# Antibody variants against a bacterial helix-turn-helix transcriptional regulator

The target, a helix-turn-helix transcriptional regulator from bacteria: MVNISKLKGIIVEKGYTQEALASEIGIDKSTFYRKIKNGGSFSIGEANAIVRAINLTRDEAVSIFFAETVA

The starting antibody Fv, numbered sequentially along each chain: VH: QVQLVQSGAEVKKPGSSVKVSCKASGGTSSSYNISWVRQAPGQGLEYLGEVNIKKGRANYNKKFKGRVTITADKSTSTAYMELSSLRSEDTAVYYCARSSEDSHYDLFSIKYWGQGTMVTVSS VL: DVVMTQSPLSLPVTLGQPASISCRSSQSLVVAPDITFLNWFQQRPGQSPRRLIYKASNRDSGVPDRFSGSGSGTDFTLKISRVEAEDVGVYYCMQNLRDLLTFGQGTKLEIK

All structures and binding outcomes here are computed predictions, not measurements.

## The stretch from target R52 to D59

Suppose heavy E50D is introduced into the starting design. What happens to its binding?

Prediction: It probably weakens. Heavy E50, in CDR-H2, forms a salt bridge with target R58. Aspartate keeps the negative charge but is one carbon shorter, so it may not reach the arginine, though this candidate has no reliable pose to confirm that. The starting design remains the incumbent, the best design so far.

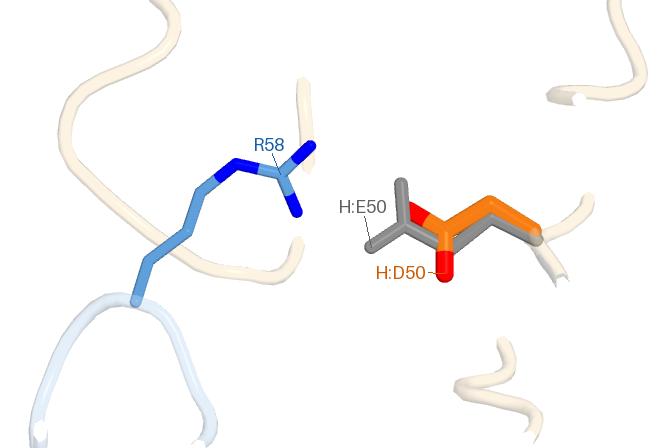
Heavy E50D beside target R58, laid onto the earlier pose, with the old side chain gray, the new one orange and the target blue. Here and below, any dashes link polar atoms that lie close in one sampled model; the text follows the consensus of the predictions, so the two can differ.

Where does a candidate with heavy S31N and light D99N belong: stronger binder, weaker binder or no change?

Prediction: Stronger binder. In CDR-H1, heavy N31 keeps the hydrogen bond from its own backbone to target R52 and adds one to that residue's backbone. In CDR-L3, light D99 places a negative charge close to target D59, another acid. Neutral asparagine removes that repulsion, keeps the bonds to the backbone of target R58 and D59, and gains bonds to target T57 and D59. Either change could account for the gain, and both are carried forward.

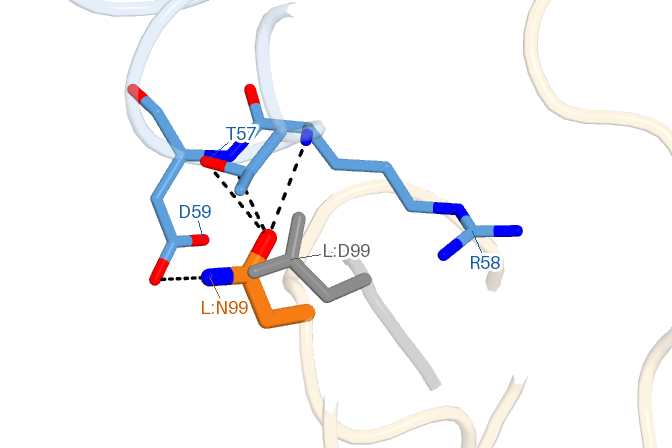
Light D99N with target T57, R58 and D59.

Is heavy H104G together with light N99S bad news for binding?

Prediction: Yes, very bad news, and the incumbent stays. Heavy H104, in CDR-H3, rests against target G45 and bonds through its backbone to target N48. Glycine removes the ring, while serine may be too short to maintain the bonds of light N99 to target T57, R58 and D59. No dependable pose emerges, and this pair alone cannot show which change does the harm.

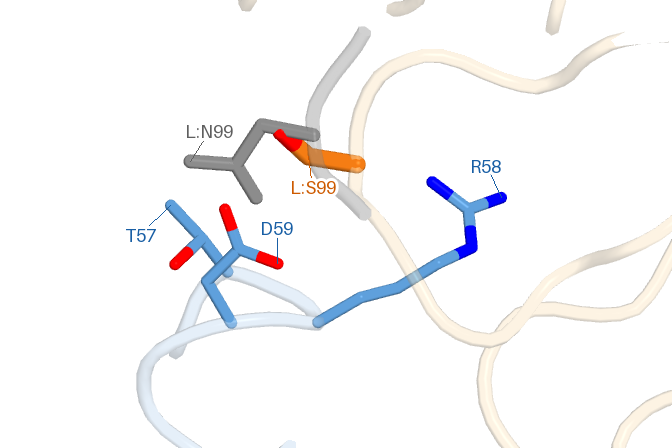
Light N99S with target T57, R58 and D59.

## CDR-H3 and CDR-L3

Suppose heavy S103N and light N96Y go into the incumbent. How does binding respond?

Prediction: Probably little change at all. Heavy S103 hydrogen-bonds to target N48 and R52, whereas asparagine only grazes N48. Light position 96 hardly meets target R58 with either side chain. Elsewhere, heavy Y105 gains packing on target I44, while heavy K55 loses its salt bridge to target E24 and heavy H104 its bond to target N48. The contacts do not clearly explain why these losses cost so little. Neither change is kept.

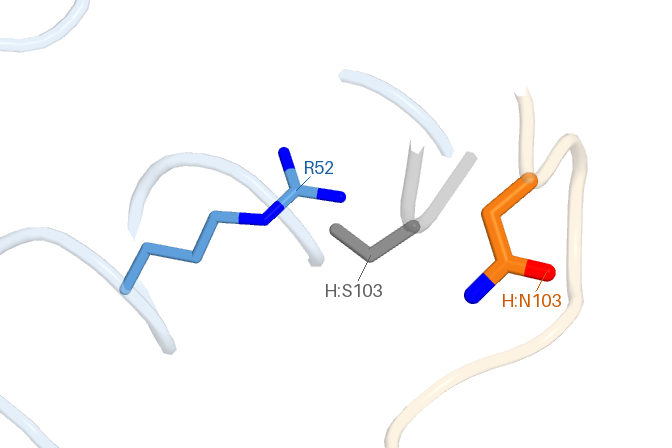
Heavy S103N beside target R52.

Does heavy F108D make a stronger binder, a weaker binder or no difference?

Prediction: A much weaker binder. The ring of heavy F108 lies against target V51, T57, R58 and A61, and its backbone bonds to R58. The aspartate candidate cannot be placed with confidence and is dropped. A small charged group is costly to strip of water, and probably cannot replace a ring on this partly nonpolar surface.

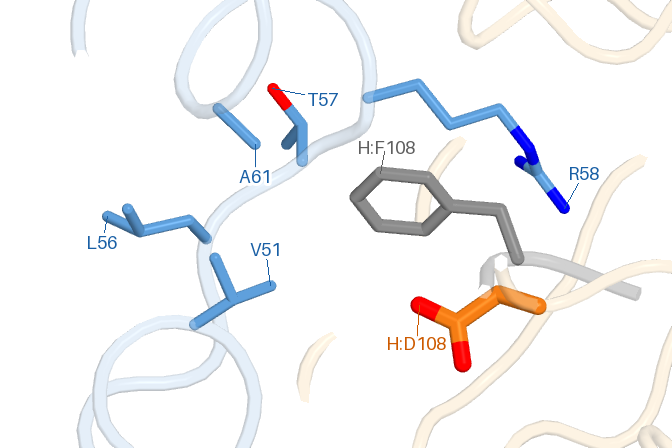
Heavy F108D laid onto the earlier pose, with target V51, L56, T57, R58 and A61.

Is light L101E bad news for binding?

Prediction: Yes, binding falls sharply. Light L101, in CDR-L3, leans on target R58. An acid might seem a natural partner for arginine, but this candidate yields no trustworthy pose. Arginine also has a hydrocarbon stem, which leucine may cover while heavy E50 already answers the charge. Leucine stays.

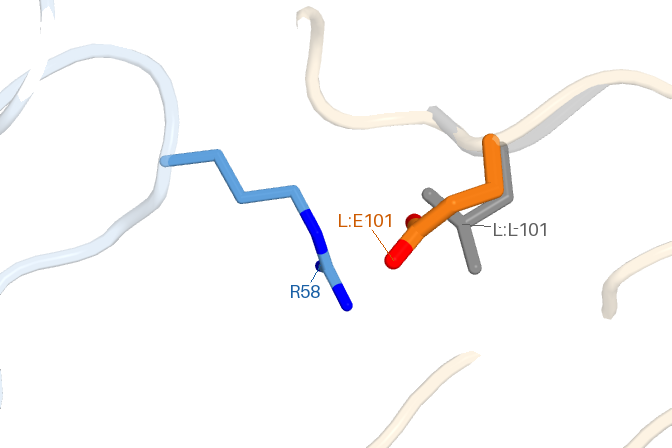
Light L101E laid onto the earlier pose, beside target R58.

## Around target N55

What happens if heavy N31S and heavy R57K are introduced together?

Prediction: Binding probably weakens. Back as serine, heavy position 31 loses its hydrogen bonds to target R52. Heavy R57, in CDR-H2, sits near the like charge of target K14, but it also packs against target N55, bonds to that residue's backbone and forms a salt bridge with target E60. The shorter lysine merely brushes N55. Either loss could matter, and new packing of light F37 on target V62 apparently does not compensate. The incumbent holds.

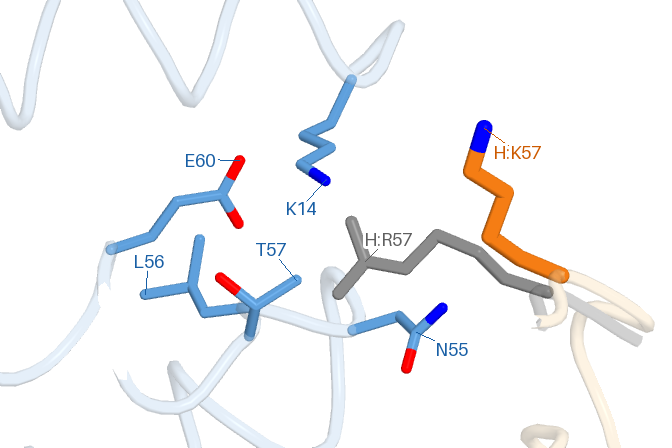
Heavy R57K with target K14, N55, L56, T57 and E60.

Which bin fits heavy N52R with light N96D: stronger, weaker or unchanged?

Prediction: Weaker binder. In CDR-H2, heavy N52 rests on target N55, and arginine instead hydrogen-bonds to N55 and the backbone of target L56. Light position 96 still scarcely reaches target R58. Meanwhile, heavy S103 loses its bond to target R52, and heavy H104 its bond to target N48. The new bonds may come at the expense of CDR-H3's fit, but neither change can be singled out, and both are dropped.

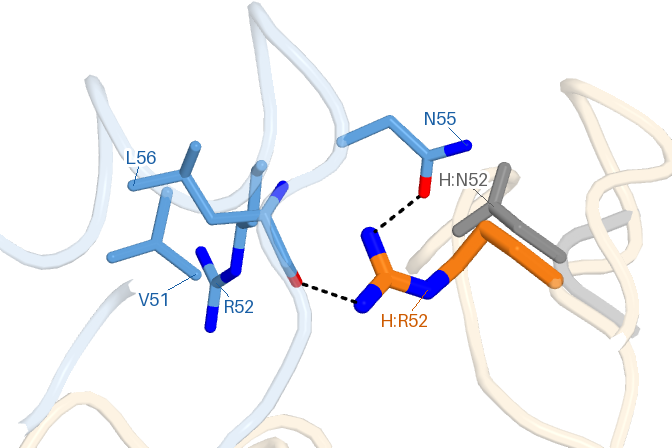
Heavy N52R with target V51, R52, N55 and L56.

## The packing around target R58

Is heavy F108L with light I35T bad news for the binder?

Prediction: No, neither good nor bad. Leucine keeps the packing on target V51 and R58 and the backbone bond to R58, giving up target T57 and A61. In CDR-L1, threonine touches target F66 as isoleucine does. Heavy H104 gains a bond to the backbone of target G45, while heavy K55 loses its links to target E24 and A53, and heavy L107 leaves target N48. Set beside heavy F108D, this suggests that nonpolar character matters more there than a ring. The incumbent stays.

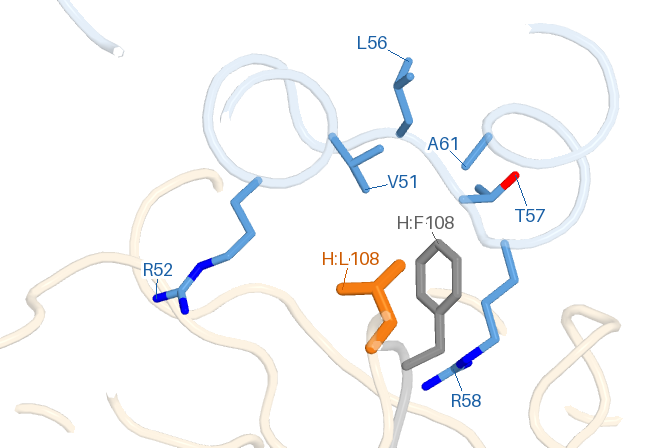
Heavy F108L with target V51, R52, L56, T57, R58 and A61.

Suppose the incumbent receives light R98D and light L101E. What becomes of its binding?

Prediction: It probably weakens greatly. Light R98 only skims target R58, D59 and V62, while light L101 lies against R58. With acids at both positions, no convincing pose appears. Light L101E is very damaging alone and could explain the result, leaving the effect of light R98D unknown. Neither is kept.

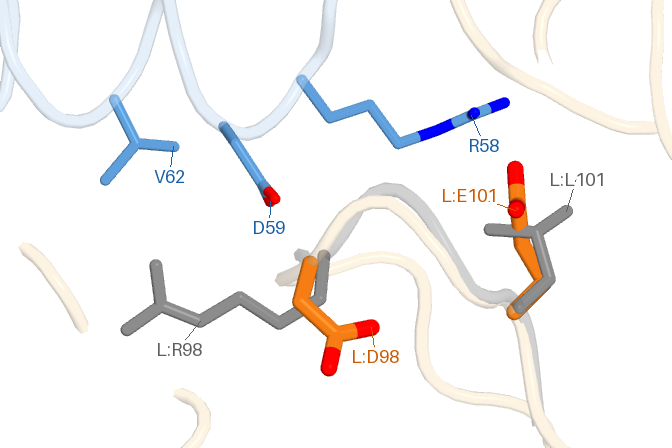
Light R98D and light L101E laid onto the earlier pose, with target R58, D59 and V62.

How does light L101W sort: stronger binder, weaker binder or no change?

Prediction: A far weaker binder. Tryptophan is largely nonpolar, like the leucine that contacts target R58, but much bulkier, and the candidate's placement is uncertain. Since glutamate also fares badly, this position seems to need both modest size and nonpolar character. Leucine remains.

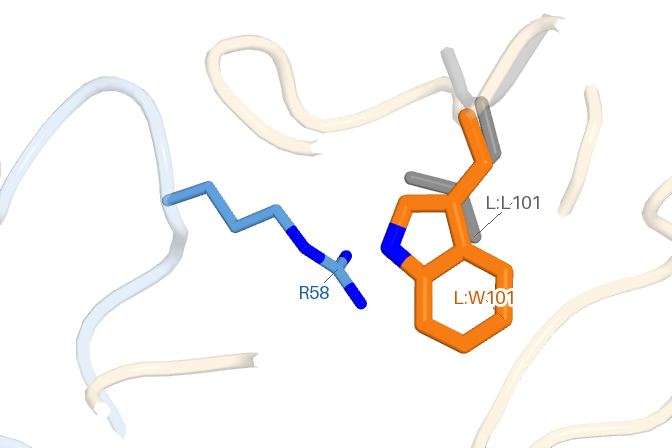
Light L101W beside target R58.

## Polar contacts of CDR-H2, CDR-H3 and CDR-L3

Is heavy K55H bad news for binding?

Prediction: No, it is good news. Histidine keeps lysine's packing on target N55 and its bond to the backbone of target A53, but gives up a hydrogen bond to target Y16 and the salt bridge with target E24. Heavy L107 gains packing on target V51, while heavy R57 stops packing on target N55 and heavy S103 loses its backbone bond to target N48. These contacts do not readily explain the gain. This candidate becomes the incumbent.

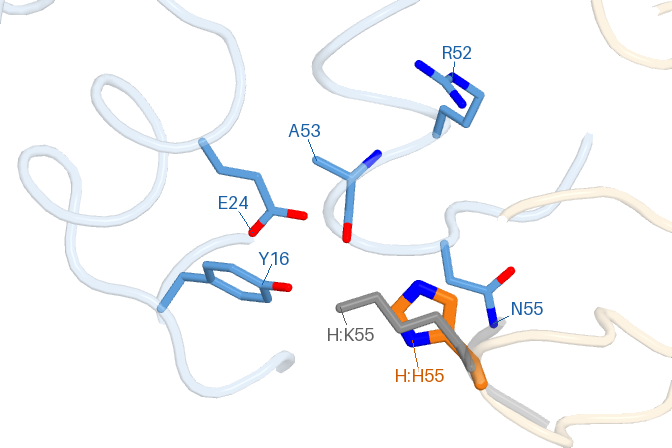
Heavy K55H with target Y16, E24, R52, A53 and N55.

Suppose heavy H104G is introduced by itself. What happens to binding?

Prediction: Probably very little. Glycine loses the packing on target G45 but keeps the backbone bond to target N48, which needs no side chain. Heavy Y105 gains contact with target I44, and heavy H55 shifts its bond from the backbone of target A53 to that of R52. The change is not kept. It does point to light N99S as the likely culprit in the earlier pair, although the incumbent now differs.

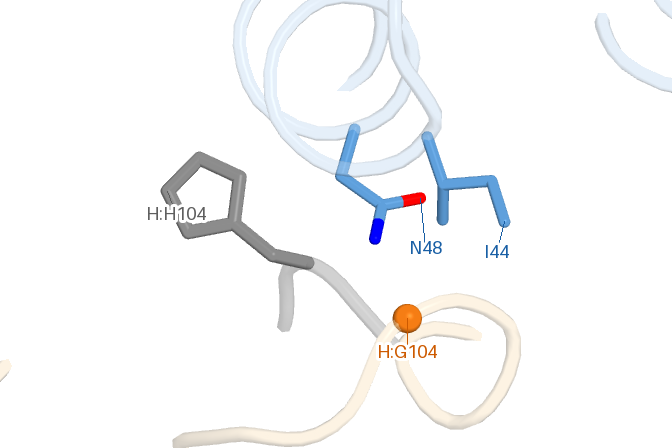
Heavy H104G with target I44 and N48, the old binder laid onto the new pose.

Does light N99L count as stronger, weaker or unchanged?

Prediction: Much weaker. Light N99 hydrogen-bonds to target D59 and to the backbone of target R58 and D59. Leucine is similar in size, but its side chain cannot form such bonds, which may be why no reliable pose emerges. The incumbent stands.

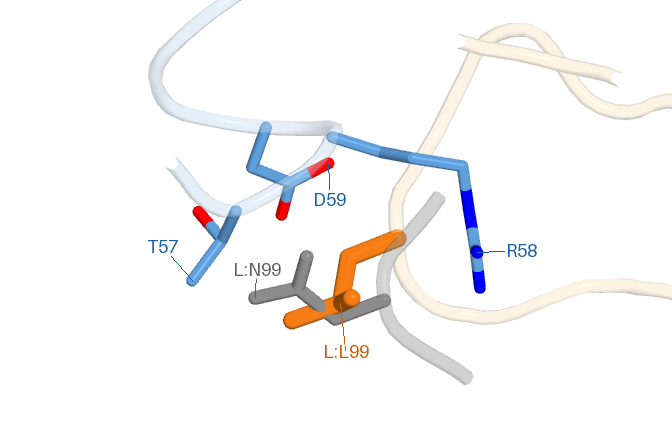
Light N99L with target T57, R58 and D59.

Is light N99V bad news for the binder?

Prediction: Yes, very bad news. Valine branches close to the backbone and offers no polar group to target R58 or D59. This candidate also lacks a dependable pose and is set aside. Taken together, the variants here suggest a need for a neutral hydrogen-bonding group with asparagine's reach.

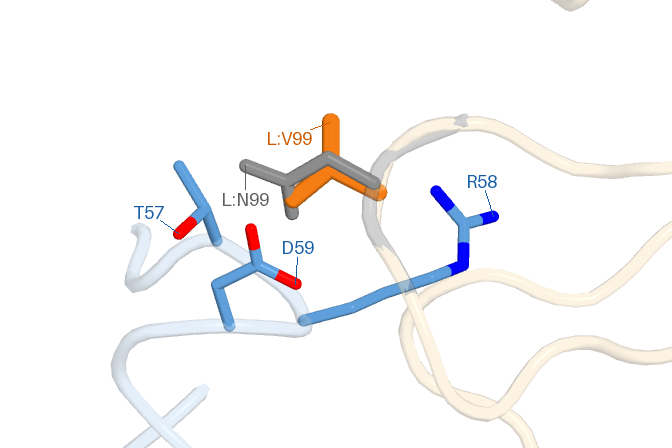
Light N99V laid onto the earlier pose, with target T57, R58 and D59.

What happens to binding if heavy H104S is introduced?

Prediction: Probably little change at all. Like glycine, serine gives up histidine's contact with target G45 and preserves the backbone bond to target N48. The backbone appears to do the useful work here. The incumbent keeps its histidine.

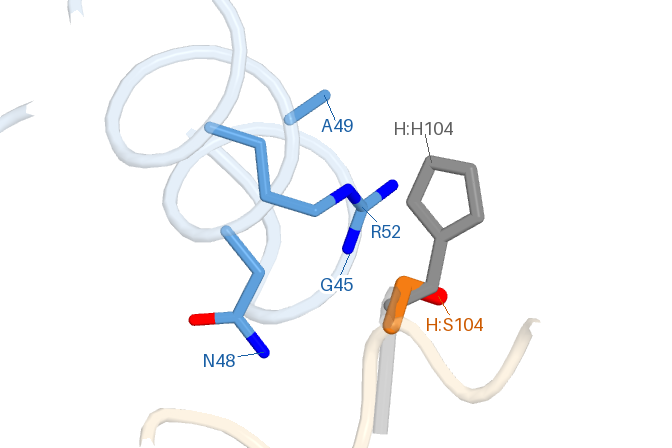
Heavy H104S with target G45, N48, A49 and R52.

## CDR-L1 and CDR-H3

Where does light F37W fall: stronger binder, weaker binder or no change?

Prediction: A far weaker binder. Light F37, in CDR-L1, has no consistent target contact, and tryptophan only grazes target V62. Heavy R57 and heavy Y105 gain packing on target N55 and I44 respectively, while heavy S103 loses it on target R52 and light I35 on target I44. These exchanges hardly explain so large a drop, though the bigger ring may crowd neighboring loops. Phenylalanine stays.

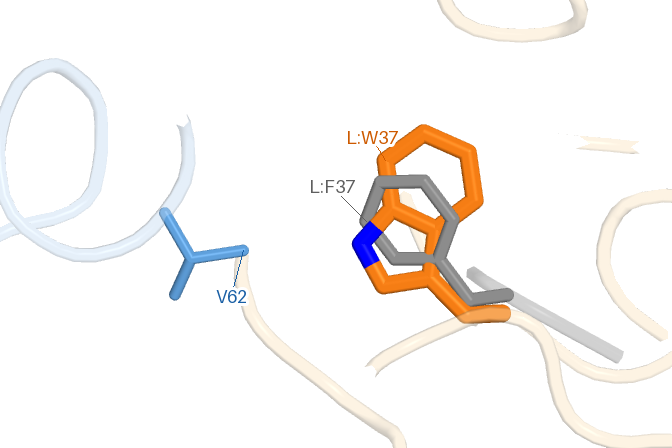
Light F37W beside target V62.

Is heavy Y105W bad news for binding?

Prediction: No, it is very good news. Heavy Y105, in CDR-H3, scarcely meets target N48. Tryptophan settles against target A47, N48, V51, F65 and F66 and bonds through its backbone to N48. Its broad ring probably covers a mostly nonpolar patch that tyrosine leaves unfilled. The backbones of heavy E101 and D102 also gain bonds to target R52, and heavy H104 reaches target I44. Heavy S103 loses its packing on target R52, and light I35 on target I44 and F66. The change is carried forward.

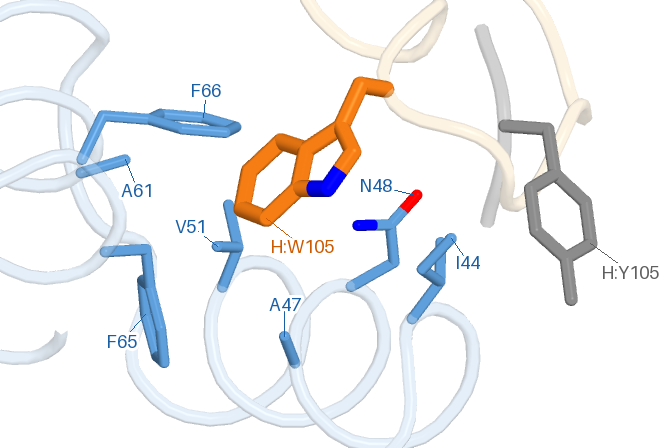
Heavy Y105W with target I44, A47, N48, V51, A61, F65 and F66, the old binder laid onto the new pose.

## The whole interface

The best design carries heavy S31N, heavy K55H, heavy Y105W and light D99N. Its interface is confidently modelled, and its predicted binding is far better than that of the start.

Its sequence: VH: QVQLVQSGAEVKKPGSSVKVSCKASGGTSSNYNISWVRQAPGQGLEYLGEVNIKHGRANYNKKFKGRVTITADKSTSTAYMELSSLRSEDTAVYYCARSSEDSHWDLFSIKYWGQGTMVTVSS VL: DVVMTQSPLSLPVTLGQPASISCRSSQSLVVAPDITFLNWFQQRPGQSPRRLIYKASNRDSGVPDRFSGSGSGTDFTLKISRVEAEDVGVYYCMQNLRNLLTFGQGTKLEIK

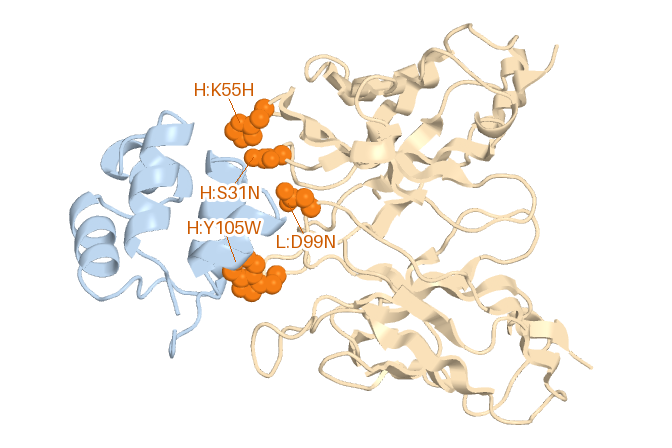
The whole final complex, with the target pale blue, the binder pale orange and the side chains that differ from the start as orange spheres.

What does this target want from a binder?

The predictions favor large nonpolar side chains in CDR-H3: tryptophan at heavy 105 against target A47, V51, F65 and F66, and phenylalanine at heavy 108, where leucine also seems tolerated. Around target R58, they favor glutamate at heavy 50 for the charge and leucine at light 101 for packing. Beside target D59, they favor a neutral, hydrogen-bonding asparagine at light 99.

Along target R52 to N55, histidine is preferred to lysine at heavy 55. Asparagines at heavy 31 and 52 and arginine at heavy 57 have support only from paired changes. Heavy 104 accepts small side chains, which preserve its backbone bond.

The predictions argue against shortening heavy E50, placing acids at heavy 108 or light 101, making light 99 nonpolar, and putting tryptophan at light 37 or 101. Extra bulk appears to pay where there is target surface for it to cover.